The target is a DUF1830 domain-containing protein from Cyanobacteriota, possibly just one domain of it: MNLTLNQVISEGHTRILCWYLNNTGKVQIARITNIPNWYFERTVFPGERFLFEALPEAQLEVCRSAETGAIVCERILCDRLRVEELSTAD

The starting design is a 65-residue minibinder: SDEREEIRAKIEEFQKMLDNGEDLEYALEGVEGLIEILEKSPDRNIELMLKLYNLYVELEKKIES

Predicted structure:
Amino acid sequence: MNLTLNQVISEGHTRILCWYLNNTGKVQIARITNIPNWYFERTVFPGERFLFEALPEAQLEVCRSAETGAIVCERILCDRLRVEELSTAD
Amino acid sequence: SDEREEIRAKIEEFQKMLDNGEDLEYALEGVEGLIEILEKSPDRNIELMLKLYNLYVELEKKIES
Repeated sequence: MNLTLNQVISEGHTRILCWYLNNTGKVQIARITNIPNWYFERTVFPGERFLFEALPEAQLEVCRSAETGAIVCERILCDRLRVEELSTAD
Repeated sequence: SDEREEIRAKIEEFQKMLDNGEDLEYALEGVEGLIEILEKSPDRNIELMLKLYNLYVELEKKIES
């Protein structure tokens, strides 16, 4: 019984720094939807980028209008948006 | 019958102004006003916000031509 709560908690509870770029010609609304009591919502204009903190298991839901007028939403795991840590030669 | 339908009617009016190239600055001010109202509303609707923000972007483009 030693796949412990500790290991799961350590992997899933550290906030990471994330980066999102709206590389479309449409306005998007981004939200975190799968973390209880975590309230994040942001309007992202075409070409805009922003930094935000999230849990690695959080999903960023990004919604936009399709040409048909329907709302299209995609969910992106925030761990995939983690700011790449560039190691200098040190 | 509700406030959402009134807002949708205004959006259609502003969309026509954009499409015709008429009254663009009036339409932009109207869109900005609706955005401000909806951002403060607890009943904020993601569909309407997306429509208004996209109108804002297109109106600014056409004004700056």

The site lies mostly on the target's strands, where I29, C63 and I71 offer a nonpolar surface and E41 a negative charge, while loops add V27 and F45. The binder presents I46, E47, L50, Y53, N54 and V57 from its third helix, and R44 from the preceding loop. Every structure and outcome here is computed, so treat each as a plausible guess rather than a measurement. Each round is compared with the working design, the best one so far.

## Round 1: position 53

Would Y53→R tighten or loosen the grip on the target? Loosen it, the prediction says. The binder's Y53 rests against target V27, T43 and F45, whereas the arginine variant cannot be placed reliably. A charged chain is probably a poor substitute for a ring on this largely nonpolar patch.

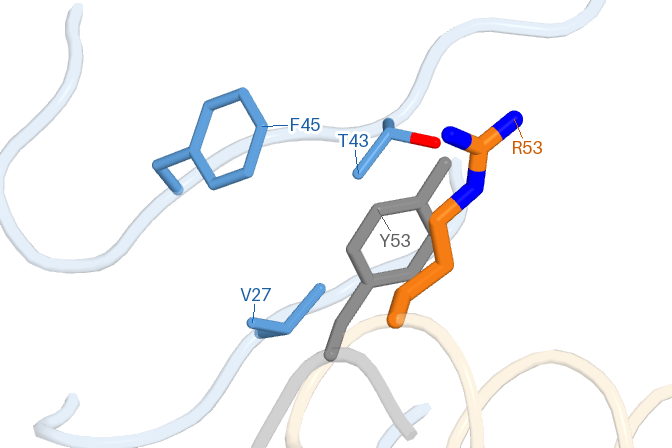
Y53→R beside target V27, T43 and F45, with the old side chain gray, the new one orange and target residues blue. In every panel, a dashed line is a polar contact in that particular model; a bond that most other predictions lack is treated as absent in the text.

## Round 2: position 50

After L50→K, does the binder attach better than before? No, it is predicted to attach far less well. The leucine nestles among target Q28, I29, C63, R64 and I71, and with lysine no convincing arrangement emerges. Burying a positive charge there, close to an arginine, is likely costly.

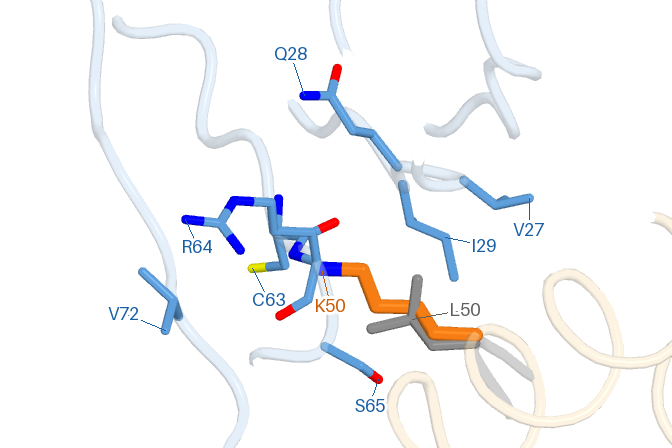
L50→K, laid onto the earlier design's pose, with target Q28, I29, C63 and R64.

## Round 3: position 46

How does I46→M change binding? It boosts predicted binding, and M46 enters the working design. Isoleucine touches target I29 and C63; methionine keeps both and also reaches R31. Its longer, flexible chain seems to follow the strand surface better.

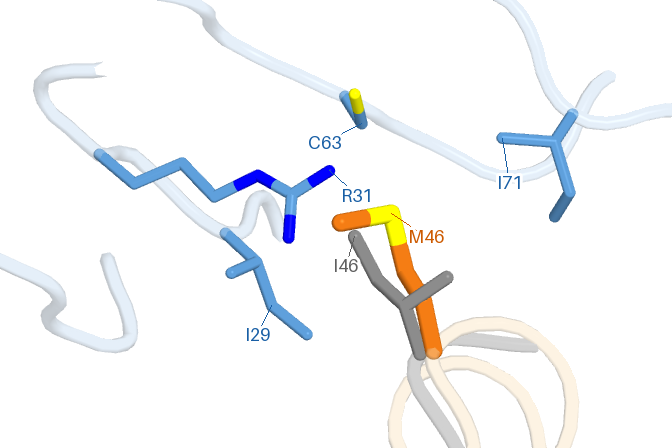
I46→M with target I29, R31, C63 and I71.

## Round 4: position 57

Does the V57→Y variant gain or lose affinity? It gains predicted affinity, so Y57 is kept. Valine meets only target F45, while tyrosine covers P46 too, and the binder's neighbouring Y56 now leans on F45. Broader cover of this nonpolar loop may be the reason.

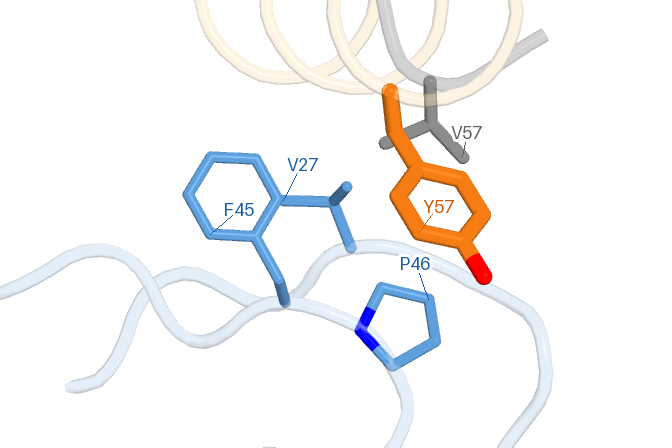
V57→Y with target V27, F45 and P46.

## Round 5: positions 50 and 56

Do L50→F and Y56→A together damage binding? They do; predicted binding suffers badly. One edit enlarges the side chain that sits against target I29, C63 and I71, and the other takes a ring away from target F45. The variant has no dependable placement, and this pair alone cannot tell us which edit is responsible.

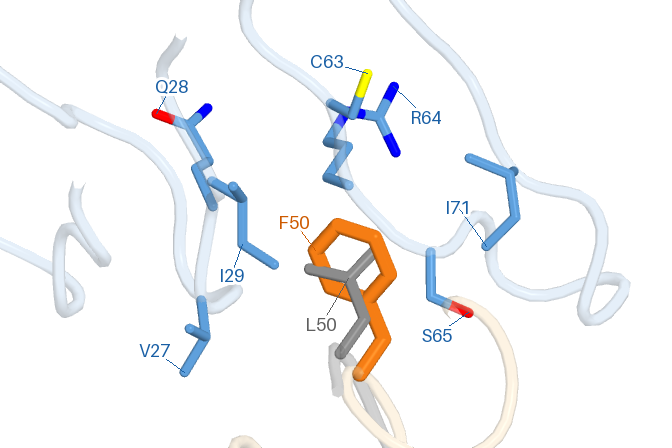
L50→F with target I29, C63, R64 and I71.

## Round 6: position 50 alone

How does L50→F look by itself? Very poor: modelled binding deteriorates sharply, again with no trustworthy placement. This edit is therefore enough for a loss like the previous one. Phenylalanine is nonpolar too, so the likely trouble is fitting a broad, rigid ring where leucine lies against the target's strands.

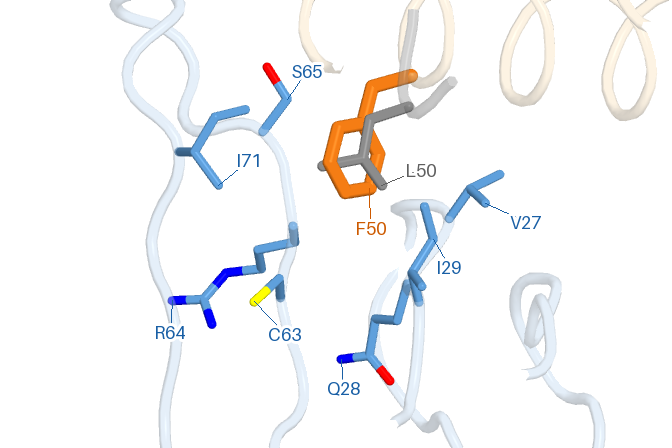
L50→F among target Q28, I29, C63, R64 and I71.

## Round 7: positions 2 and 49

Would D2→P with M49→R tighten or loosen the grip? Tighten it, by the prediction, and both edits are carried forward. The binder's M49 only grazes target I29, but R49 lies against it and forms a salt bridge with target E41. Binder M46 also picks up target I71. Position 2, in the first helix, makes no lasting contact either way, so arginine is the likelier contributor, though the pair does not prove it.

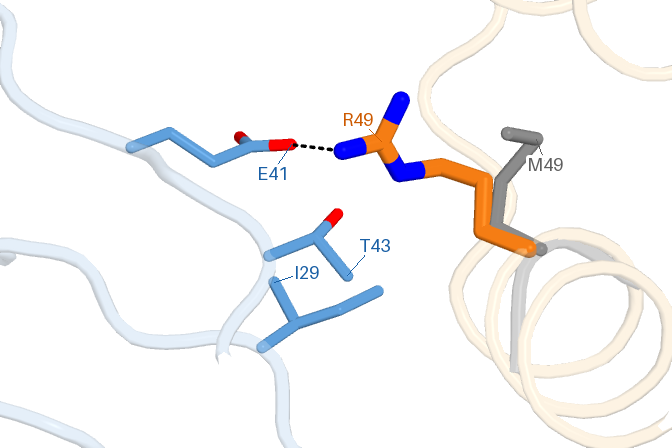
M49→R with target I29, E41 and T43.

## Round 8: positions 5 and 57

After E5→D and Y57→V, does the binder attach better? No, it is expected to attach about as before, and the working design stands. Position 5, in the first helix, is off the interface. Valine now reaches both target F45 and P46, although binder Y56 loses target F45 and binder M46 loses target I71. Tyrosine at 57 thus seems less important in this setting than round 4 suggests.

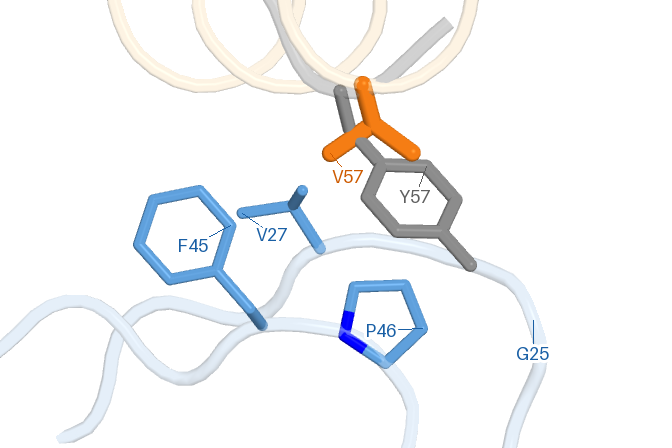
Y57→V with target G25, V27, F45 and P46.

## Round 9: positions 16 and 65

How do K16→R and S65→Q in the binder change binding? They leave predicted binding as it is, and neither is kept. Position 16 is in the first helix and 65 ends the chain, and neither engages the target before or after.

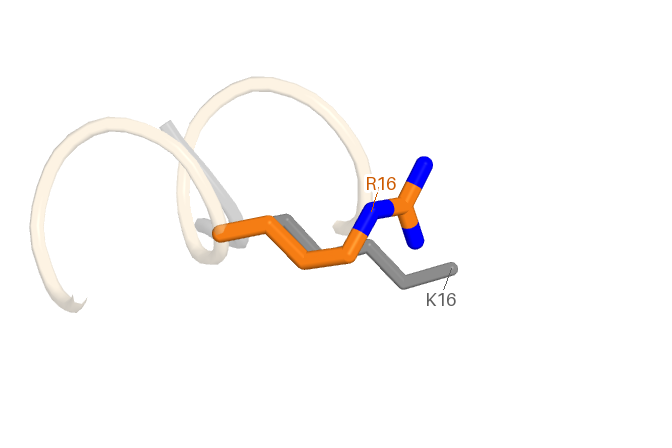
K16→R, with no target residue near enough to draw.

## Round 10: position 49

Does the R49→T variant gain or lose affinity? It loses a great deal of predicted affinity. Threonine still touches target I29, but the salt bridge to target E41 disappears, and binder M46 slips off target I71. That last contact also goes in round 8 without evident harm, which points to the missing charge pair as the main cost.

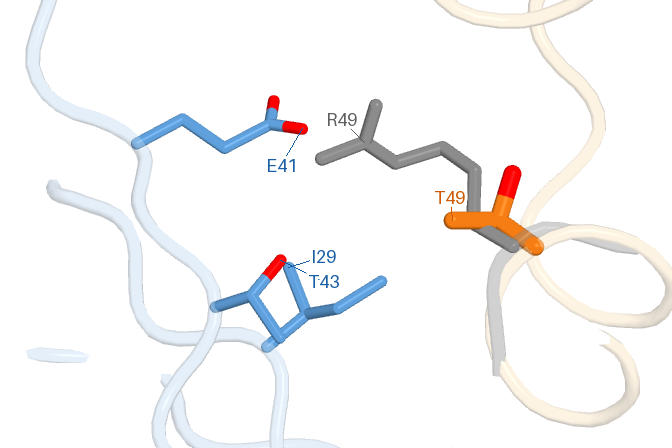
R49→T with target I29, E41 and T43.

## Round 11: position 64

Does E64→A damage binding? It doesn't; computed binding is stable, and the working design keeps E64. At this far end of the third helix, neither glutamate nor alanine holds a contact with the target.

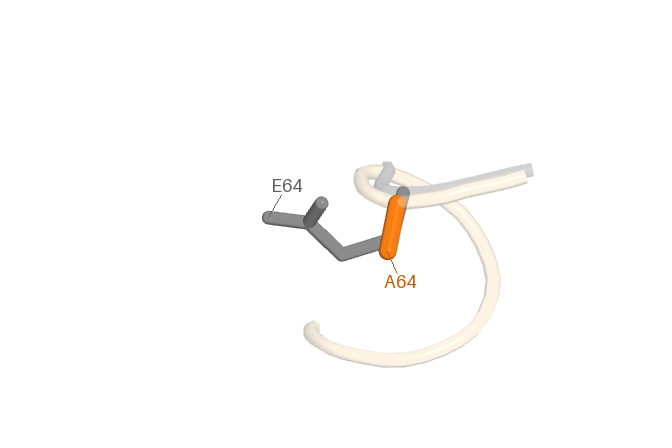
E64→A, with no target residue within drawing range.

## Round 12: positions 49 and 50

How do R49→Y and L50→Y look for binding? Very poor, with a steep predicted decline and no reliable placement. Tyrosine at 49 cannot replace the salt bridge to target E41, and tyrosine at 50 puts a ring where leucine meets target I29, C63 and I71. Rounds 6 and 10 suggest that either edit could hurt.

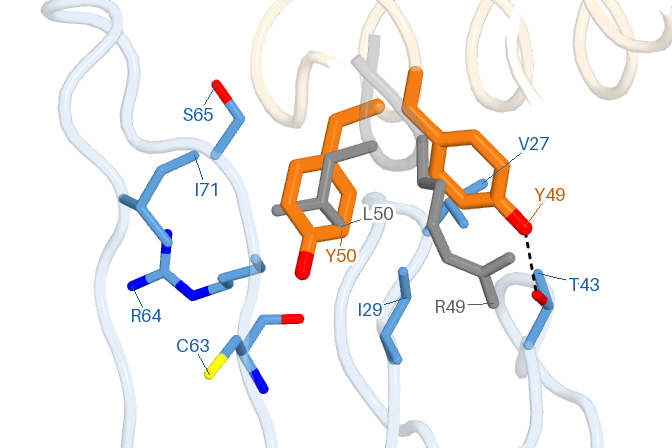
R49→Y and L50→Y with target I29, T43, C63, R64 and I71.

## Round 13: positions 44 and 56

Would R44→N with Y56→M tighten or loosen the grip? Loosen it greatly, according to the prediction. From its loop, binder R44 forms a salt bridge with target E41, whereas the shorter, neutral asparagine holds no contact. Methionine at 56 still touches target F45, as tyrosine does. The lost bridge is the stronger suspect, although R44→N is not isolated here.

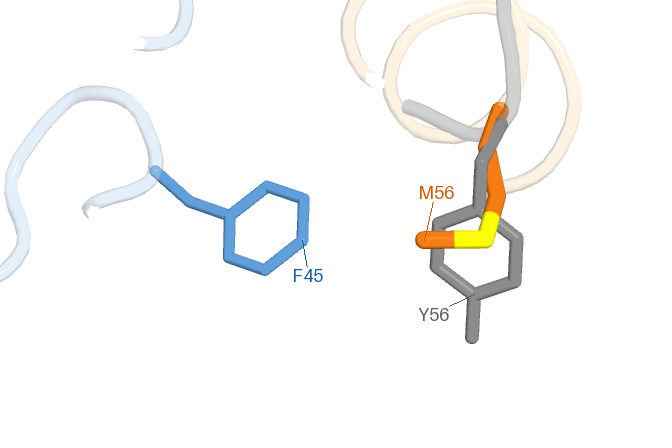
Y56→M with target F45.

## Round 14: position 53

After Y53→T, does the binder attach better? No, it is predicted to attach much less well. Threonine keeps target V27 and T43 but no longer reaches F45. Binder N54 loses its hold on target V27, including a hydrogen bond to the backbone, and binder M46 leaves target I71. A new contact from binder Y57 to target V27 does not make up for this. The ring at 53 may help seat the whole helix.

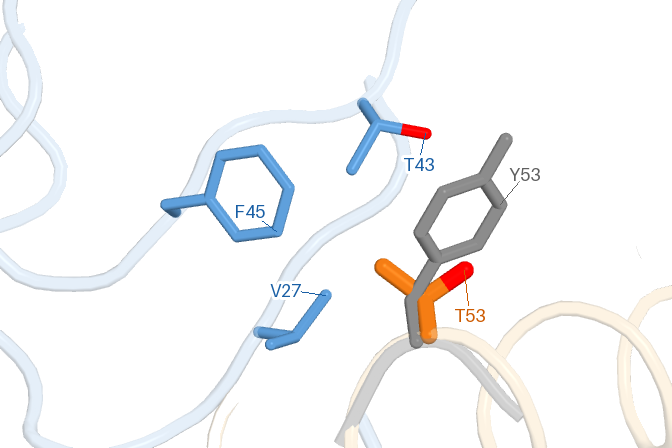
Y53→T with target V27, T43 and F45.

## Round 15: positions 50 and 53

How do L50→F and Y53→F change binding? They severely erode predicted binding. Binder F50 touches all of leucine's partners plus target S65, while F53 keeps target T43 and F45 but loses V27. Binder N54's hydrogen bond to that valine also goes. Since L50→F is harmful alone, we cannot judge Y53→F, but notice that touching more residues need not mean fitting better.

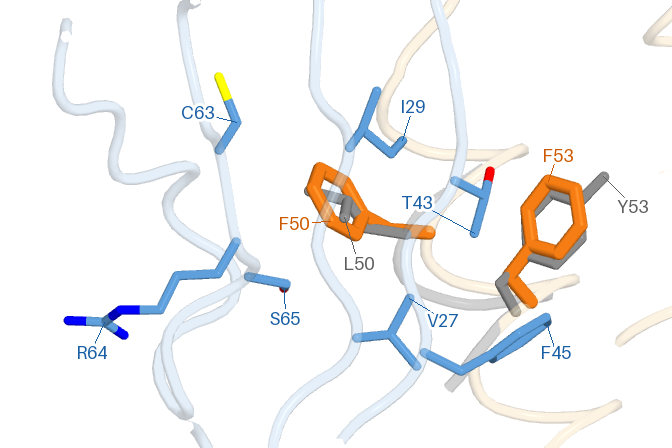
L50→F and Y53→F with target V27, I29, T43, F45, C63 and S65.

## Round 16: positions 53 and 57

Does a variant with Y53→R and Y57→V gain or lose affinity? It loses predicted affinity heavily and cannot be positioned with confidence. The edits strip away rings that cover target V27, T43, F45 and P46. Given rounds 1 and 8, arginine at 53 probably does most of the harm.

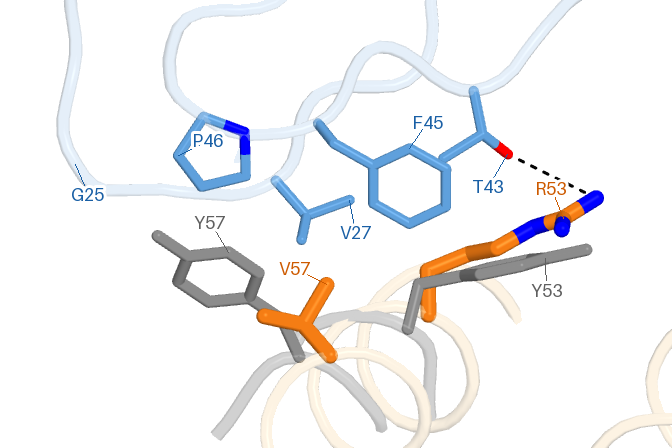
Y53→R and Y57→V with target V27, T43, F45 and P46.

## Round 17: positions 34 and 45

Do L34→Y and N45→P damage binding? They don't; predicted binding improves, and both join the working design. Neither position 34, in the second helix, nor 45, in the loop, steadily touches the target before or after, though binder E47 regains its starting contact with target I71. Proline might stiffen the approach to the third helix, but the contacts neither clearly explain the gain nor assign it to one edit.

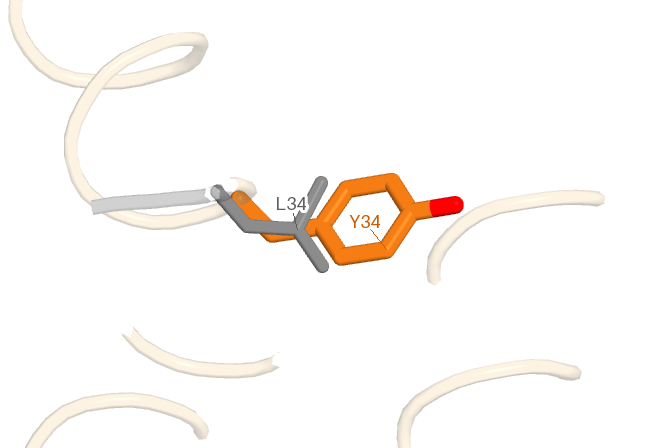
L34→Y, with no target residue close enough to show.

## Round 18: position 56

How does Y56→Q look for binding? Unremarkable, with predicted binding about unchanged, so Y56 stays. Tyrosine rests on target F45 and glutamine merely brushes it, so that contact appears dispensable. This adds to the suspicion that R44→N causes the loss in round 13.

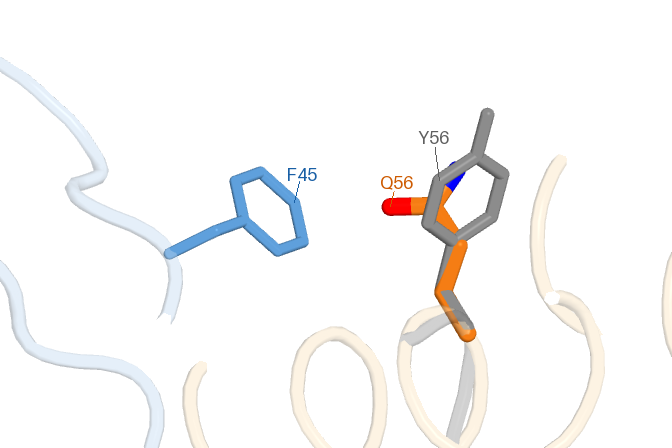
Y56→Q with target F45.

## What the target wants

The best design overall comes from round 17. It carries D2→P, L34→Y, N45→P, I46→M, M49→R and V57→Y, and is predicted to bind far better than the start, with a confidently modelled interface.

Its sequence is: SPEREEIRAKIEEFQKMLDNGEDLEYALEGVEGYIEILEKSPDRPMELRLKLYNLYYELEKKIES

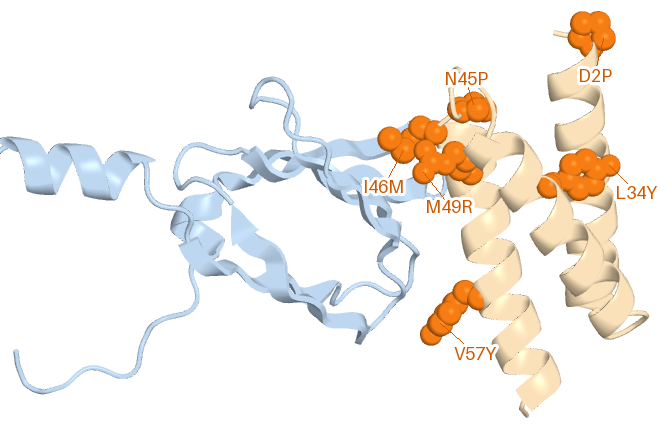
The whole final complex, with the target pale blue, the binder pale orange and side chains that differ from the start as orange spheres.

The predictions favor a helix anchored by L50 and Y53. At 50 they favor leucine against target I29, C63 and I71, and every variant with a charge or a ring there fares far worse. At 53 they favor tyrosine across target V27, T43 and F45, over arginine or the small threonine. Beside it, binder N54 bonds to the backbone of target V27, although that position is never edited.

They also favor positive charge facing target E41, with direct support for arginine at 49 and indirect support at 44. The binder's E39 lies near that same glutamate, a possible repulsion left untested.

Around this core, methionine is preferred to isoleucine at 46, tyrosine at 57 helps in one setting but seems optional in another, and 56 tolerates glutamine. The edits at 2, 34 and 45 accompany gains without individual proof. Above all, the predictions favor keeping the leucine, the ring at 53 and both arginines, and avoiding extra bulk or charge in the nonpolar centre.